A Minibinder Against Magnetic Particle Membrane Specific GTPase P16: Design Review

The most distinctive residue at this site is a phenylalanine in a loop between two target helices, a large aromatic ring with polar and nonpolar neighbors close by. It belongs to the magnetic particle membrane specific GTPase P16, a bacterial protein; the sequence below may be only one domain of it. The structures and outcomes described here were all computed, not measured, so experiments could disagree with them.

Target sequence: MASKQAEQLFDFDISKYMGDFKVPGVDVETLVGSQRKNIEALTQANKLAYDGLQAVLKRQVEILRQTMDEVAVVSKDIAEPGNPQDKAAKQAELAKEAFERSLSNMRELAEMIAKANNEAFELLNRRFTQNLDEMRDVFVKASKK

Starting binder, a minibinder of 81 residues: SREERRRELREERREIREAIEDLRELEEELLEAIDESGLSEREKRFFKWLVRGNIGFAIAHLEQALRPVGMDEVLDAIDSL

Here is the predicted structure of the unmutated complex.
Amino acid sequence: MASKQAEQLFDFDISKYMGDFKVPGVDVETLVGSQRKNIEALTQANKLAYDGLQAVLKRQVEILRQTMDEVAVVSKDIAEPGNPQDKAAKQAELAKEAFERSLSNMRELAEMIAKANNEAFELLNRRFTQNLDEMRDVFVKASKK
Amino acid sequence: SREERRRELREERREIREAIEDLRELEEELLEAIDESGLSEREKRFFKWLVRGNIGFAIAHLEQALRPVGMDEVLDAIDSL
């Protein structure tokens, strides 16, 4: 969602507006600087989202490998000689443990997603607050003149 | 209660989505006003860039506010999908 707006902002060739570009009554340099900070904040928020997605995907792969290793151990235990009641009790305990680990894994992934969302929100919120302060200062300076 | 909390979250998200739509409409109006102005083509491109950047940033900020930020909110969002 934010990437489409970032593309429109990044396609603009700001170098053509440095130097002799002037608009009467408009502080072009201050507005360009504020816009650059907005673009930087969006870039950093996209990086946080990308890094967060990468972390979640890596953790999902680790969980999958751990699950496959557990299945291999269970399969070997089931294949060994033994009475059916002992095997059934062992299978029931392993199934319970697998279910509990699955719930724990779901909670861990949810926490990673929430953390990534919080980091991105705090970044954008801080820049939003800074932008409001910058606009207020521009208005105050303009009204005094 | 859990049901009351979910109802409050849905109402808050509805208000945020309405604000995003209002900002999109405002952006379109401002871009049209710039096009209809007597500004030079260089000036039009500059002010459109400023409009898109400021409104786009506000929309991105509100869209991020729609994301779940706690474990309970994440699980509730998954249940809603």
């Amino acid at each position: 969602m934010a990437s489409k707006q970032a593309e429109q902002l990044f396609d603009f060739d700001i170098s053509k507006y440095m130097g002799d570009f002037k608009v009467p009554g408009v502080d072009v340099e201050t507005l360009v600087g504020s816009q650059r900070k907005n673009i930087e904040a969006l870039t950093q928020a996209n990086k946080l989202a990308y890094d967060g997605l990468q972390a979640v995907l890596k953790r999902q792969v680790e969980i999958l490998r751990q699950t496959m290793d557990e299945v291999a151990v269970v399969s070997k235990d089931i294949a060994e000689p033994g009475n059916p009641q002992d095997k059934a009790a062992k299978q029931a305990e392993l199934a319970k443990e697998a279910f509990e680990r699955s719930l724990s894994n779901m909670r861990e992934l949810a926490e990673m997603i929430a953390k990534a969302n919080n980091e991105a929100f705090e970044l954008l919120n801080r820049r939003f607050t800074q932008n409001l302060d910058e606009m207020r200062d521009v208005f105050v300076k303009a009204s005094k003149k | 209660s859990r049901e009351e909390r979910r109802r409050e979250l849905r109402e808050e998200r509805r208000e945020i989505r309405e604000a995003i739509e209002d900002l999109r409409e405002l952006e379109e109006e401002l871009l049209e006003a710039i096009d209809e102005s007597g500004l030079s083509e260089r000036e039009k491109r500059f002010f459109k860039w400023l409009v898109r950047g400021n409104i786009g940033f506000a929309i991105a900020h509100l869209e991020q506010a729609l994301r779940p930020v706690g474990m309970d909110e994440v699980l509730d969002a998954i249940d809603s999908l």

That phenylalanine is F21 of the target. In the starting model, the binder met it with R42, E43 and F46, all on its helix 2, the segment that supplied nearly the whole interface. Further along, W49 lay against target residues F12, I14, V32 and Q35, and F57 sat among N38, A41, L42, L124, R127 and F128. Beyond them, H61 and Q64 reached the F121 region, while M71 and V74 met the target helix around A110. The site is therefore mostly nonpolar, with polar groups scattered along it. Each trial below was made on the incumbent, the best design up to that point.

Trial 1. The change was F47→G, on helix 2 next to F46. The phenylalanine had packed against V23 in the target's loop. The change is predicted to be neutral, and the incumbent stayed. G47 made only marginal contact with F21, as expected for a residue with no side chain to offer. The modelled pose also shifted, so this trial was not a clean test of the position.

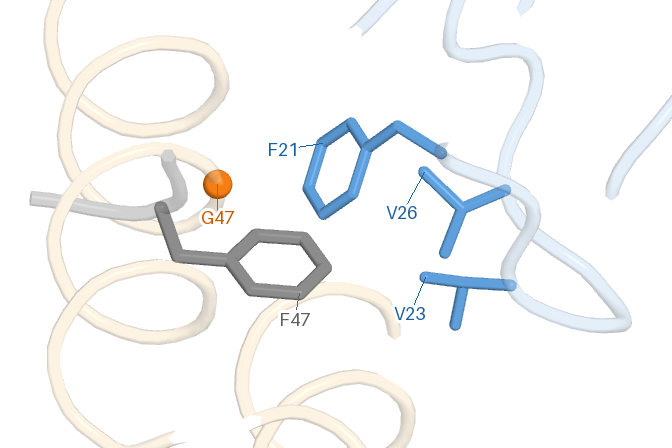
F47→G, with the old side chain in gray, the new residue in orange and target residues F21, V23 and V26 in blue. Here and below, any dashes link polar atoms that lie close in one sampled model; a bond that most other predictions lack is treated as absent in the text.

Trial 2. Two changes came together, L50→V/L75→Y. L50 had packed against L31 of the target, while L75, near the far end of helix 2, had made slight contact with A110. The pair is predicted to be beneficial, and it became the incumbent. V50 still covered L31, and Y75 had no steady partner on the target. Elsewhere, binder residues R42, F46 and F47 gained contact with Y17, L31 and V26 respectively, while M71 lost E111 and V74 lost A114. The direct contacts do not explain the gain, and it cannot be assigned to either change.

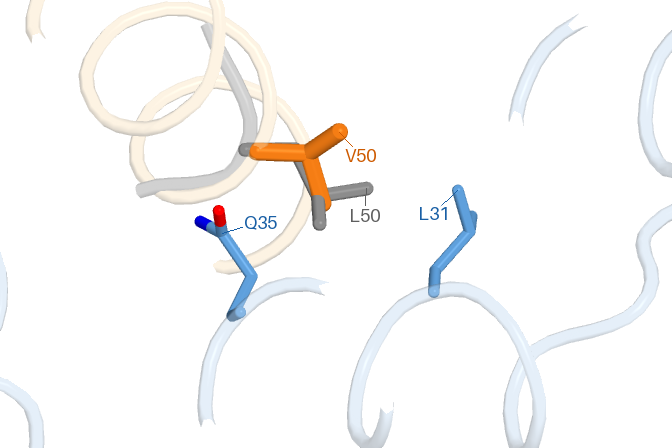
L50→V beside target residues L31 and Q35.

Trial 3. The changes were F46→W/F57→Y, both on helix 2. F46 had lain against Y17, F21, V28, L31 and V32 of the target, and F57 against N38, A41, L42, L124, R127 and F128. This pair is predicted to be strongly deleterious, so the incumbent was kept. The model did not settle on a reliable placement, which leaves no new contacts to read. Tryptophan adds bulk and tyrosine adds a polar hydroxyl, and either might fit poorly in these nonpolar surroundings, but the trial does not separate them.

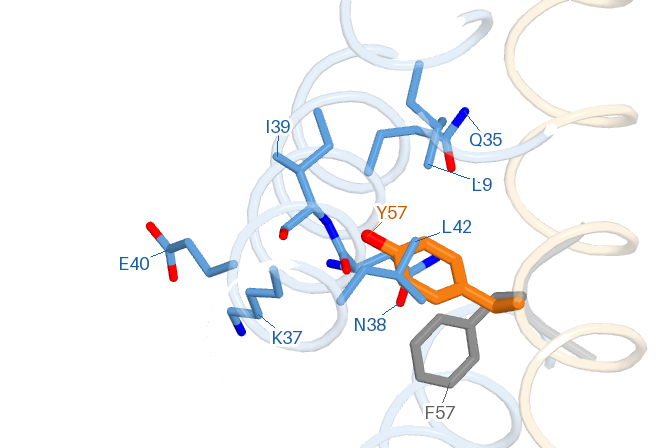
F57→Y laid onto the earlier design's pose, with target residues L9, Q35, K37, N38, I39, E40 and L42.

Trial 4. Here F57→W was the only change. The phenylalanine had the same six target neighbors as before: N38, A41, L42, L124, R127 and F128. The variant is predicted to bind far more weakly, and the incumbent stayed. Again no dependable pose emerged. Both residues are aromatic, so the larger size of tryptophan is the likelier problem, though without a trusted model this remains an inference.

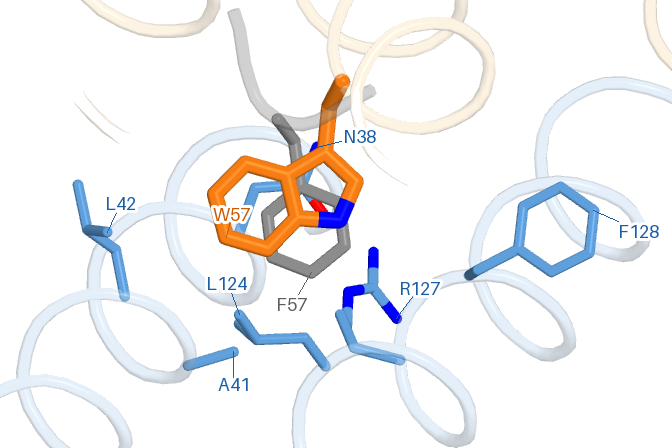
F57→W with target residues N38, A41, L42, L124, R127 and F128.

Trial 5. The change was P68→Q, toward the far end of helix 2. The proline's backbone had hydrogen-bonded to N117 of the target. The change is predicted to be beneficial, and the new design became the incumbent. Q68 lay against N117 and N118, and its side chain hydrogen-bonded to the backbone of N118. Nearby, M71 gained A114, Y75 gained E111 and I78 gained R107, while R67 lost its packing on N117. A polar amide probably suits this asparagine-rich patch better than proline's nonpolar ring.

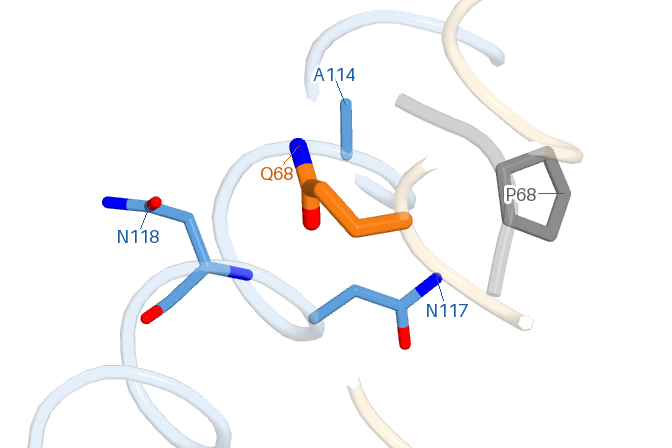
P68→Q beside target residues A114, N117 and N118.

Trial 6. The change was I78→M, close to the binder's C-terminus. The isoleucine had packed against M106 and R107 of the target. It is predicted to be neutral, and the incumbent was retained. M78 kept both neighbors and added a backbone hydrogen bond to R107, while R42, far away, lost its backbone hydrogen bond to Y17. Both side chains are nonpolar and of similar size, which may be why so little changed.

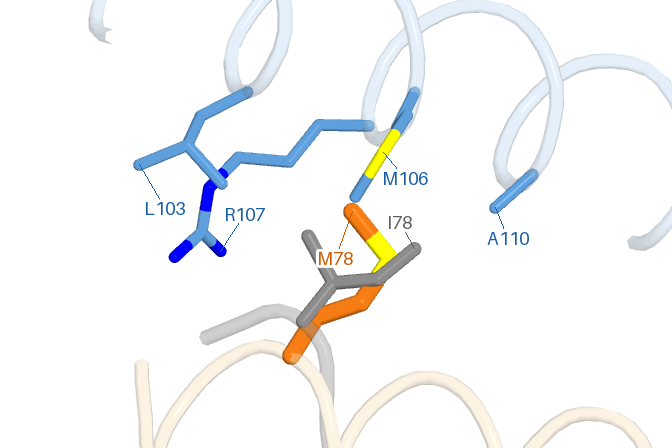
I78→M with target residues L103, M106, R107 and A110.

Trial 7. The change was R42→K, at the end of the interface nearest F21. The arginine's side chain had hydrogen-bonded to the backbone of K16, formed a salt bridge with D20 and packed against Y17 and F21; its backbone had also hydrogen-bonded to Y17. The swap is predicted to be harmless, and the incumbent did not change. K42 kept the bond to K16's backbone and the packing, but the salt bridge and the backbone bond were no longer seen. Keeping the positive charge near D20 probably preserved most of what mattered.

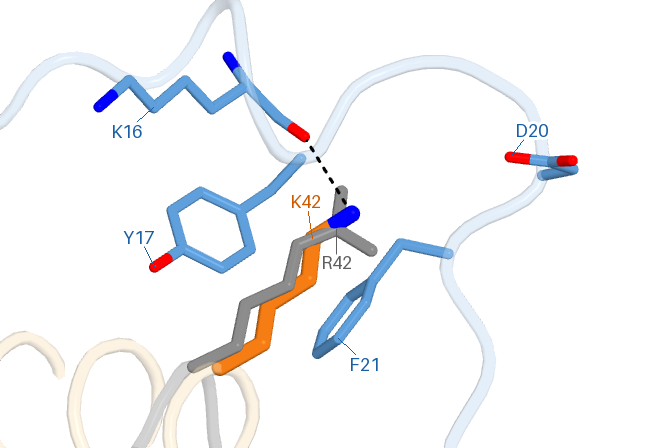
R42→K beside target residues K16, Y17, D20 and F21.

Trial 8. Two changes were combined, R45→K/E63→Y. R45 had only grazed F12 and Y17 of the target, and E63 had come close to M1 without firm contact. The pair is predicted to be neutral, so the incumbent remained. K45 touched the same residues just as lightly, while Y63 packed against M1. Elsewhere, R42 lost its backbone hydrogen bond to Y17 and R52 lost contact with Q8. Both sites had weak contacts to begin with, which may explain the small effect.

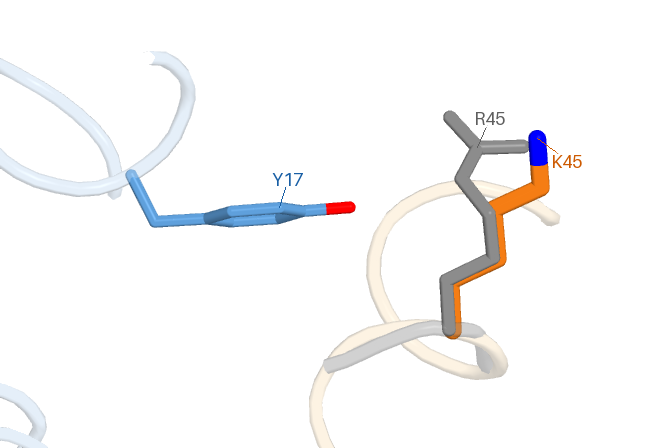
R45→K next to target residue Y17.

Trial 9. Position 42 changed again, this time R42→E. As before, the arginine had bonded to the backbone of K16, bridged to D20, packed against Y17 and F21, and made a backbone hydrogen bond to Y17. The variant is predicted to bind more weakly, and the incumbent held its place. E42 still lay against Y17 and F21, but both hydrogen bonds and the salt bridge were gone. The reversed charge would be expected to repel D20, which also fits the neutral result for lysine.

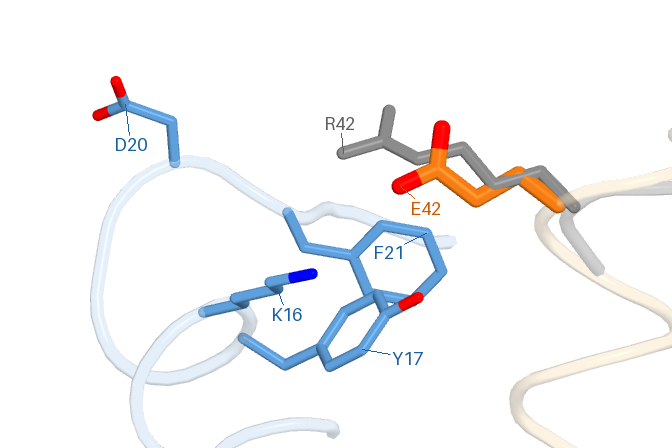
R42→E with target residues K16, Y17, D20 and F21.

Trial 10. The change was E63→L, on helix 2 near the target's N-terminus. The glutamate had made only faint contact with M1. The change is predicted to be neutral, and the incumbent stayed in place. L63 brushed M1 and A2 without settling on either. A position with so little contact probably has little influence, whether its side chain is charged or nonpolar.

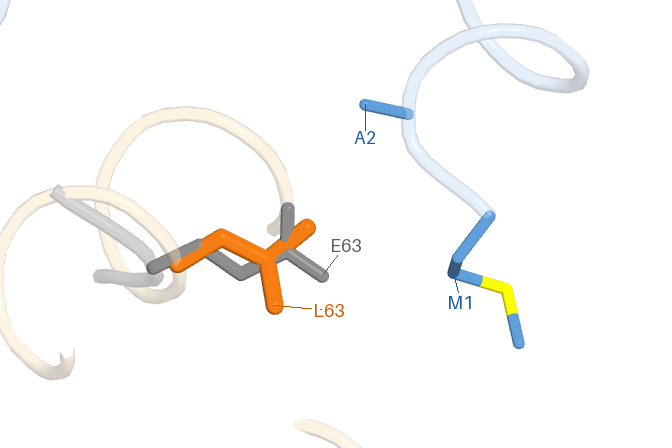
E63→L near target residues M1 and A2.

Trial 11. The change was H61→L, one helical turn beyond F57. The histidine had packed against F121, L124, N125 and F128 of the target and hydrogen-bonded to N125. The variant is predicted to bind more tightly, and it became the incumbent. L61 kept all four packing partners but gave up the hydrogen bond, and Q68 no longer showed its bond to the backbone of N118. A nonpolar side chain likely suits the two phenylalanines and the leucine here well enough to outweigh the lost polar contact.

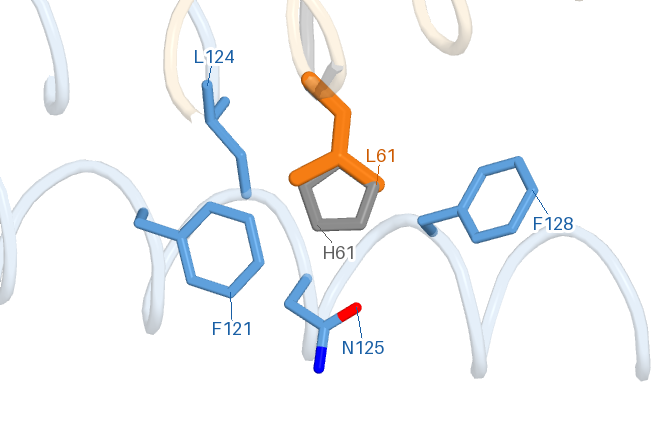
H61→L among target residues F121, L124, N125 and F128.

Trial 12. The change was E43→V, beside R42 on helix 2. The glutamate had packed against F21 and V23 in the target's loop. The change is predicted to be severely harmful, and the incumbent was kept. The model gave no placement firm enough to interpret. Valine might seem at home beside two nonpolar residues, so the known contacts do not explain this result.

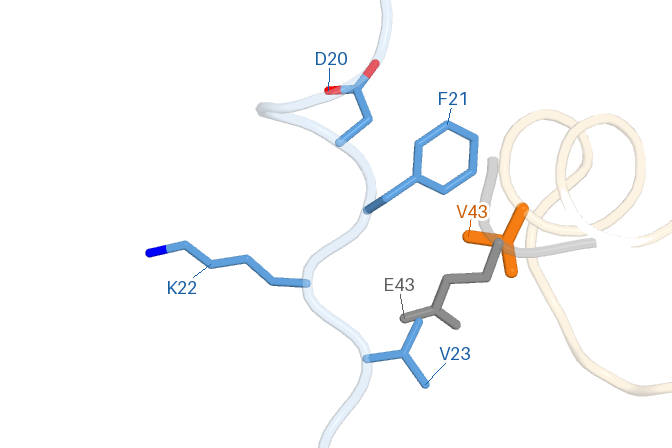
E43→V beside target residues D20, F21, K22 and V23.

Trial 13. The change was R45→N. In the incumbent, the arginine made a hydrogen bond to Y17 of the target. Its replacement is predicted to be neutral, leaving the incumbent as it was. N45 only skimmed F12 and Y17, and the hydrogen bond was gone. That bond probably contributed little, which agrees with the mild outcome when lysine was tried here alongside another change.

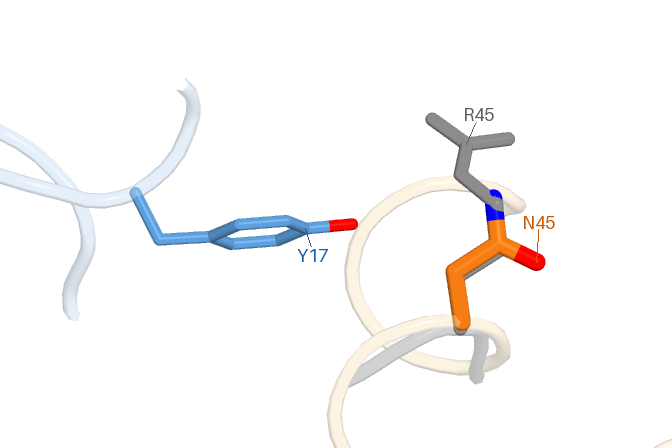
R45→N near target residue Y17.

Trial 14. The change was F46→T. The phenylalanine had packed against F21, V28, L31 and V32 of the target. The variant is predicted to bind far more weakly, and the incumbent stayed. Once more, the model offered no pose to rely on. Threonine is smaller and more polar, so it probably cannot fill the space the aromatic ring occupied among these nonpolar residues.

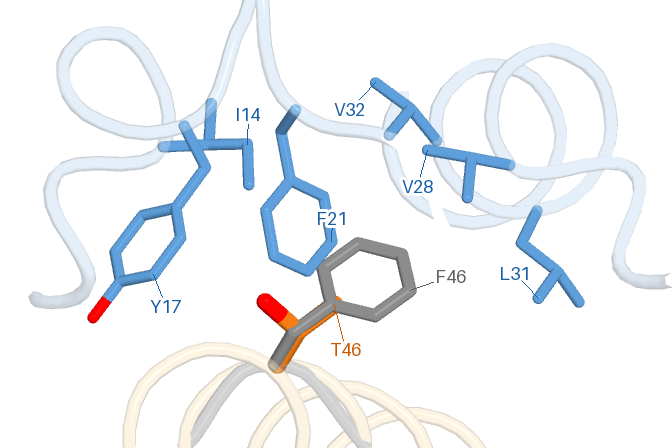
F46→T laid onto the earlier design's pose, with target residues I14, Y17, F21, V28, L31 and V32.

Trial 15. The change was L81→V, at the binder's last residue, in a loop. The leucine had packed against L103 of the target. The change is predicted to be harmless, and the incumbent was unchanged. V81 kept L103 and added F99. Both side chains are nonpolar and differ only modestly in size, which is consistent with the small effect.

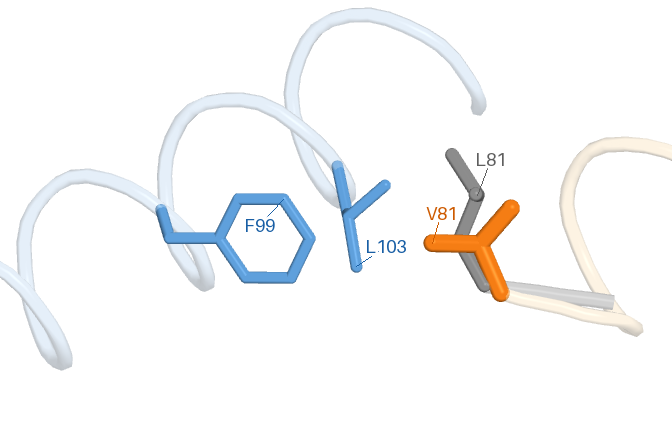
L81→V beside target residues F99 and L103.

Trial 16. Two changes were made together, F47→Y/M71→R. F47 had packed against V23 and V26 of the target, and M71 against A110, I113 and A114. The pair is predicted to be deleterious, so the incumbent remained. Y47 kept V23 but lost V26, and R71 kept only A114. A charged arginine is a poor match for that nonpolar patch and may account for much of the loss, but the trial does not isolate it from the change at 47.

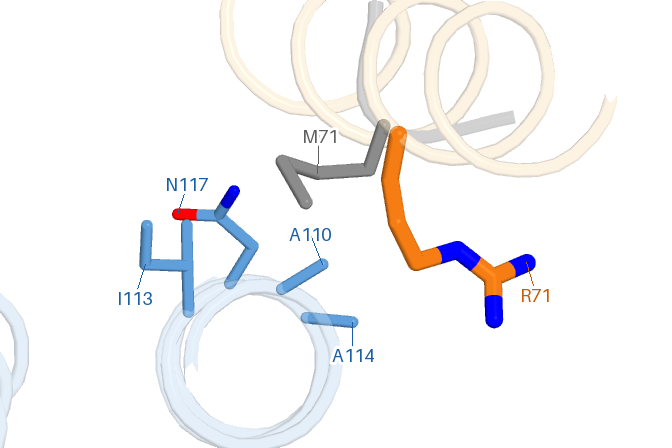
M71→R with target residues A110, I113, A114 and N117.

Trial 17. The change was R52→I, on helix 2 shortly after W49. The arginine had only lightly touched Q8 of the target. The change is predicted to be neutral, and the incumbent was kept. I52 packed against L9, a natural partner for a nonpolar side chain, while A58 lost its contact with F128. The gain and the loss may have roughly offset each other.

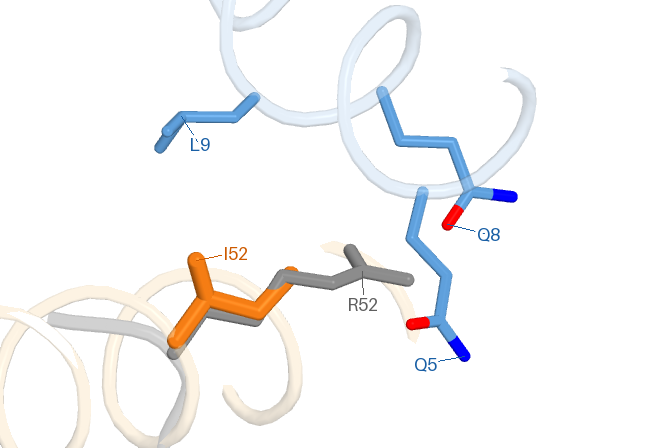
R52→I near target residues Q5, Q8 and L9.

Trial 18. The change was A60→N. The alanine had made slight contact with L42 and L124 of the target. The change is predicted to be neutral, and the incumbent stood. N60 formed a hydrogen bond to S3 and packed against L42. The new polar contact appears to have added little, perhaps because it lies at the margin of the interface.

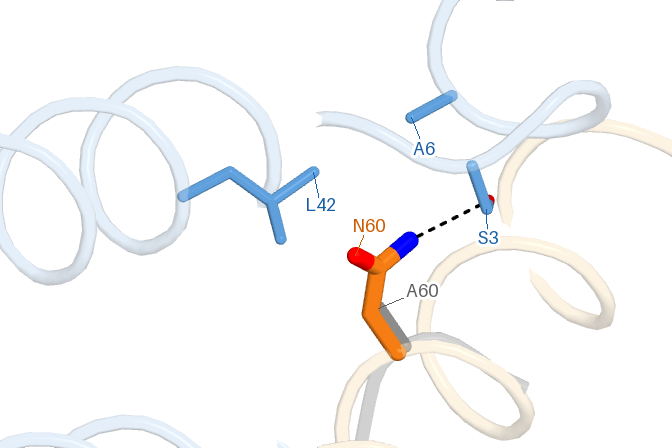
A60→N near target residues S3, A6 and L42.

Trial 19. The change was G56→P, immediately before F57. The glycine had made slight contact with Q5 of the target. The change is predicted to be strongly deleterious, and the incumbent was not replaced. P56 packed against Q5, and new backbone hydrogen bonds ran from V50 to Q35 and from G53 to N38. The contacts improved while the prediction fell sharply, so they do not explain it; proline's rigid ring may have strained the binder itself.

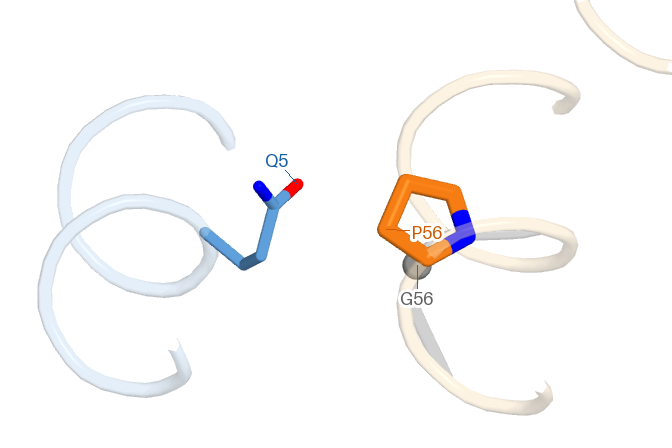
G56→P beside target residue Q5.

The best design overall was the incumbent from trial 11, which carries L50→V, L75→Y, P68→Q and H61→L. It is predicted to bind far more tightly than the starting design.

Best design: SREERRRELREERREIREAIEDLRELEEELLEAIDESGLSEREKRFFKWVVRGNIGFAIALLEQALRQVGMDEVYDAIDSL

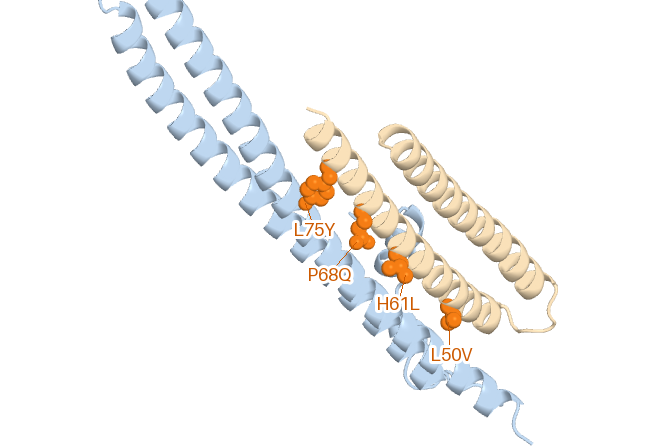
The whole final complex, with the target in pale blue, the binder in pale orange and the side chains that differ from the start shown as orange spheres.

What this target wants from a binder, according to these predictions, is a helix with a nonpolar face and a few well-placed polar groups. Phenylalanine is favored at 46, facing F21, V28, L31 and V32, and at 57, among L42, L124 and F128. Every replacement tried at either position came out far worse, although one of those trials changed both at once. Leucine is favored over histidine at 61, against F121, L124 and F128. At 71, a nonpolar side chain looks preferable to arginine beside A110, I113 and A114, though that evidence comes from a paired trial.

Among the polar positions, the predictions favor a positive charge at 42, near D20 and the backbone of K16: lysine was tolerated and glutamate was not. Glutamine is favored over proline at 68, beside N117 and N118. Glutamate at 43 is best kept, for reasons the contacts do not show. Valine at 50 and tyrosine at 75 helped as a pair, and their separate shares are unknown.

The predictions advise against proline at 56, and against swapping the phenylalanines at 46 and 57 even for other aromatics. Position 47 remains unclear, since one trial shifted the pose and the other included a second change. Single changes at 45, 52, 60, 63, 78 and 81 made little difference, so these positions offer room for other needs. W49 makes broad contact with the target but was never varied, so its importance is still an open question.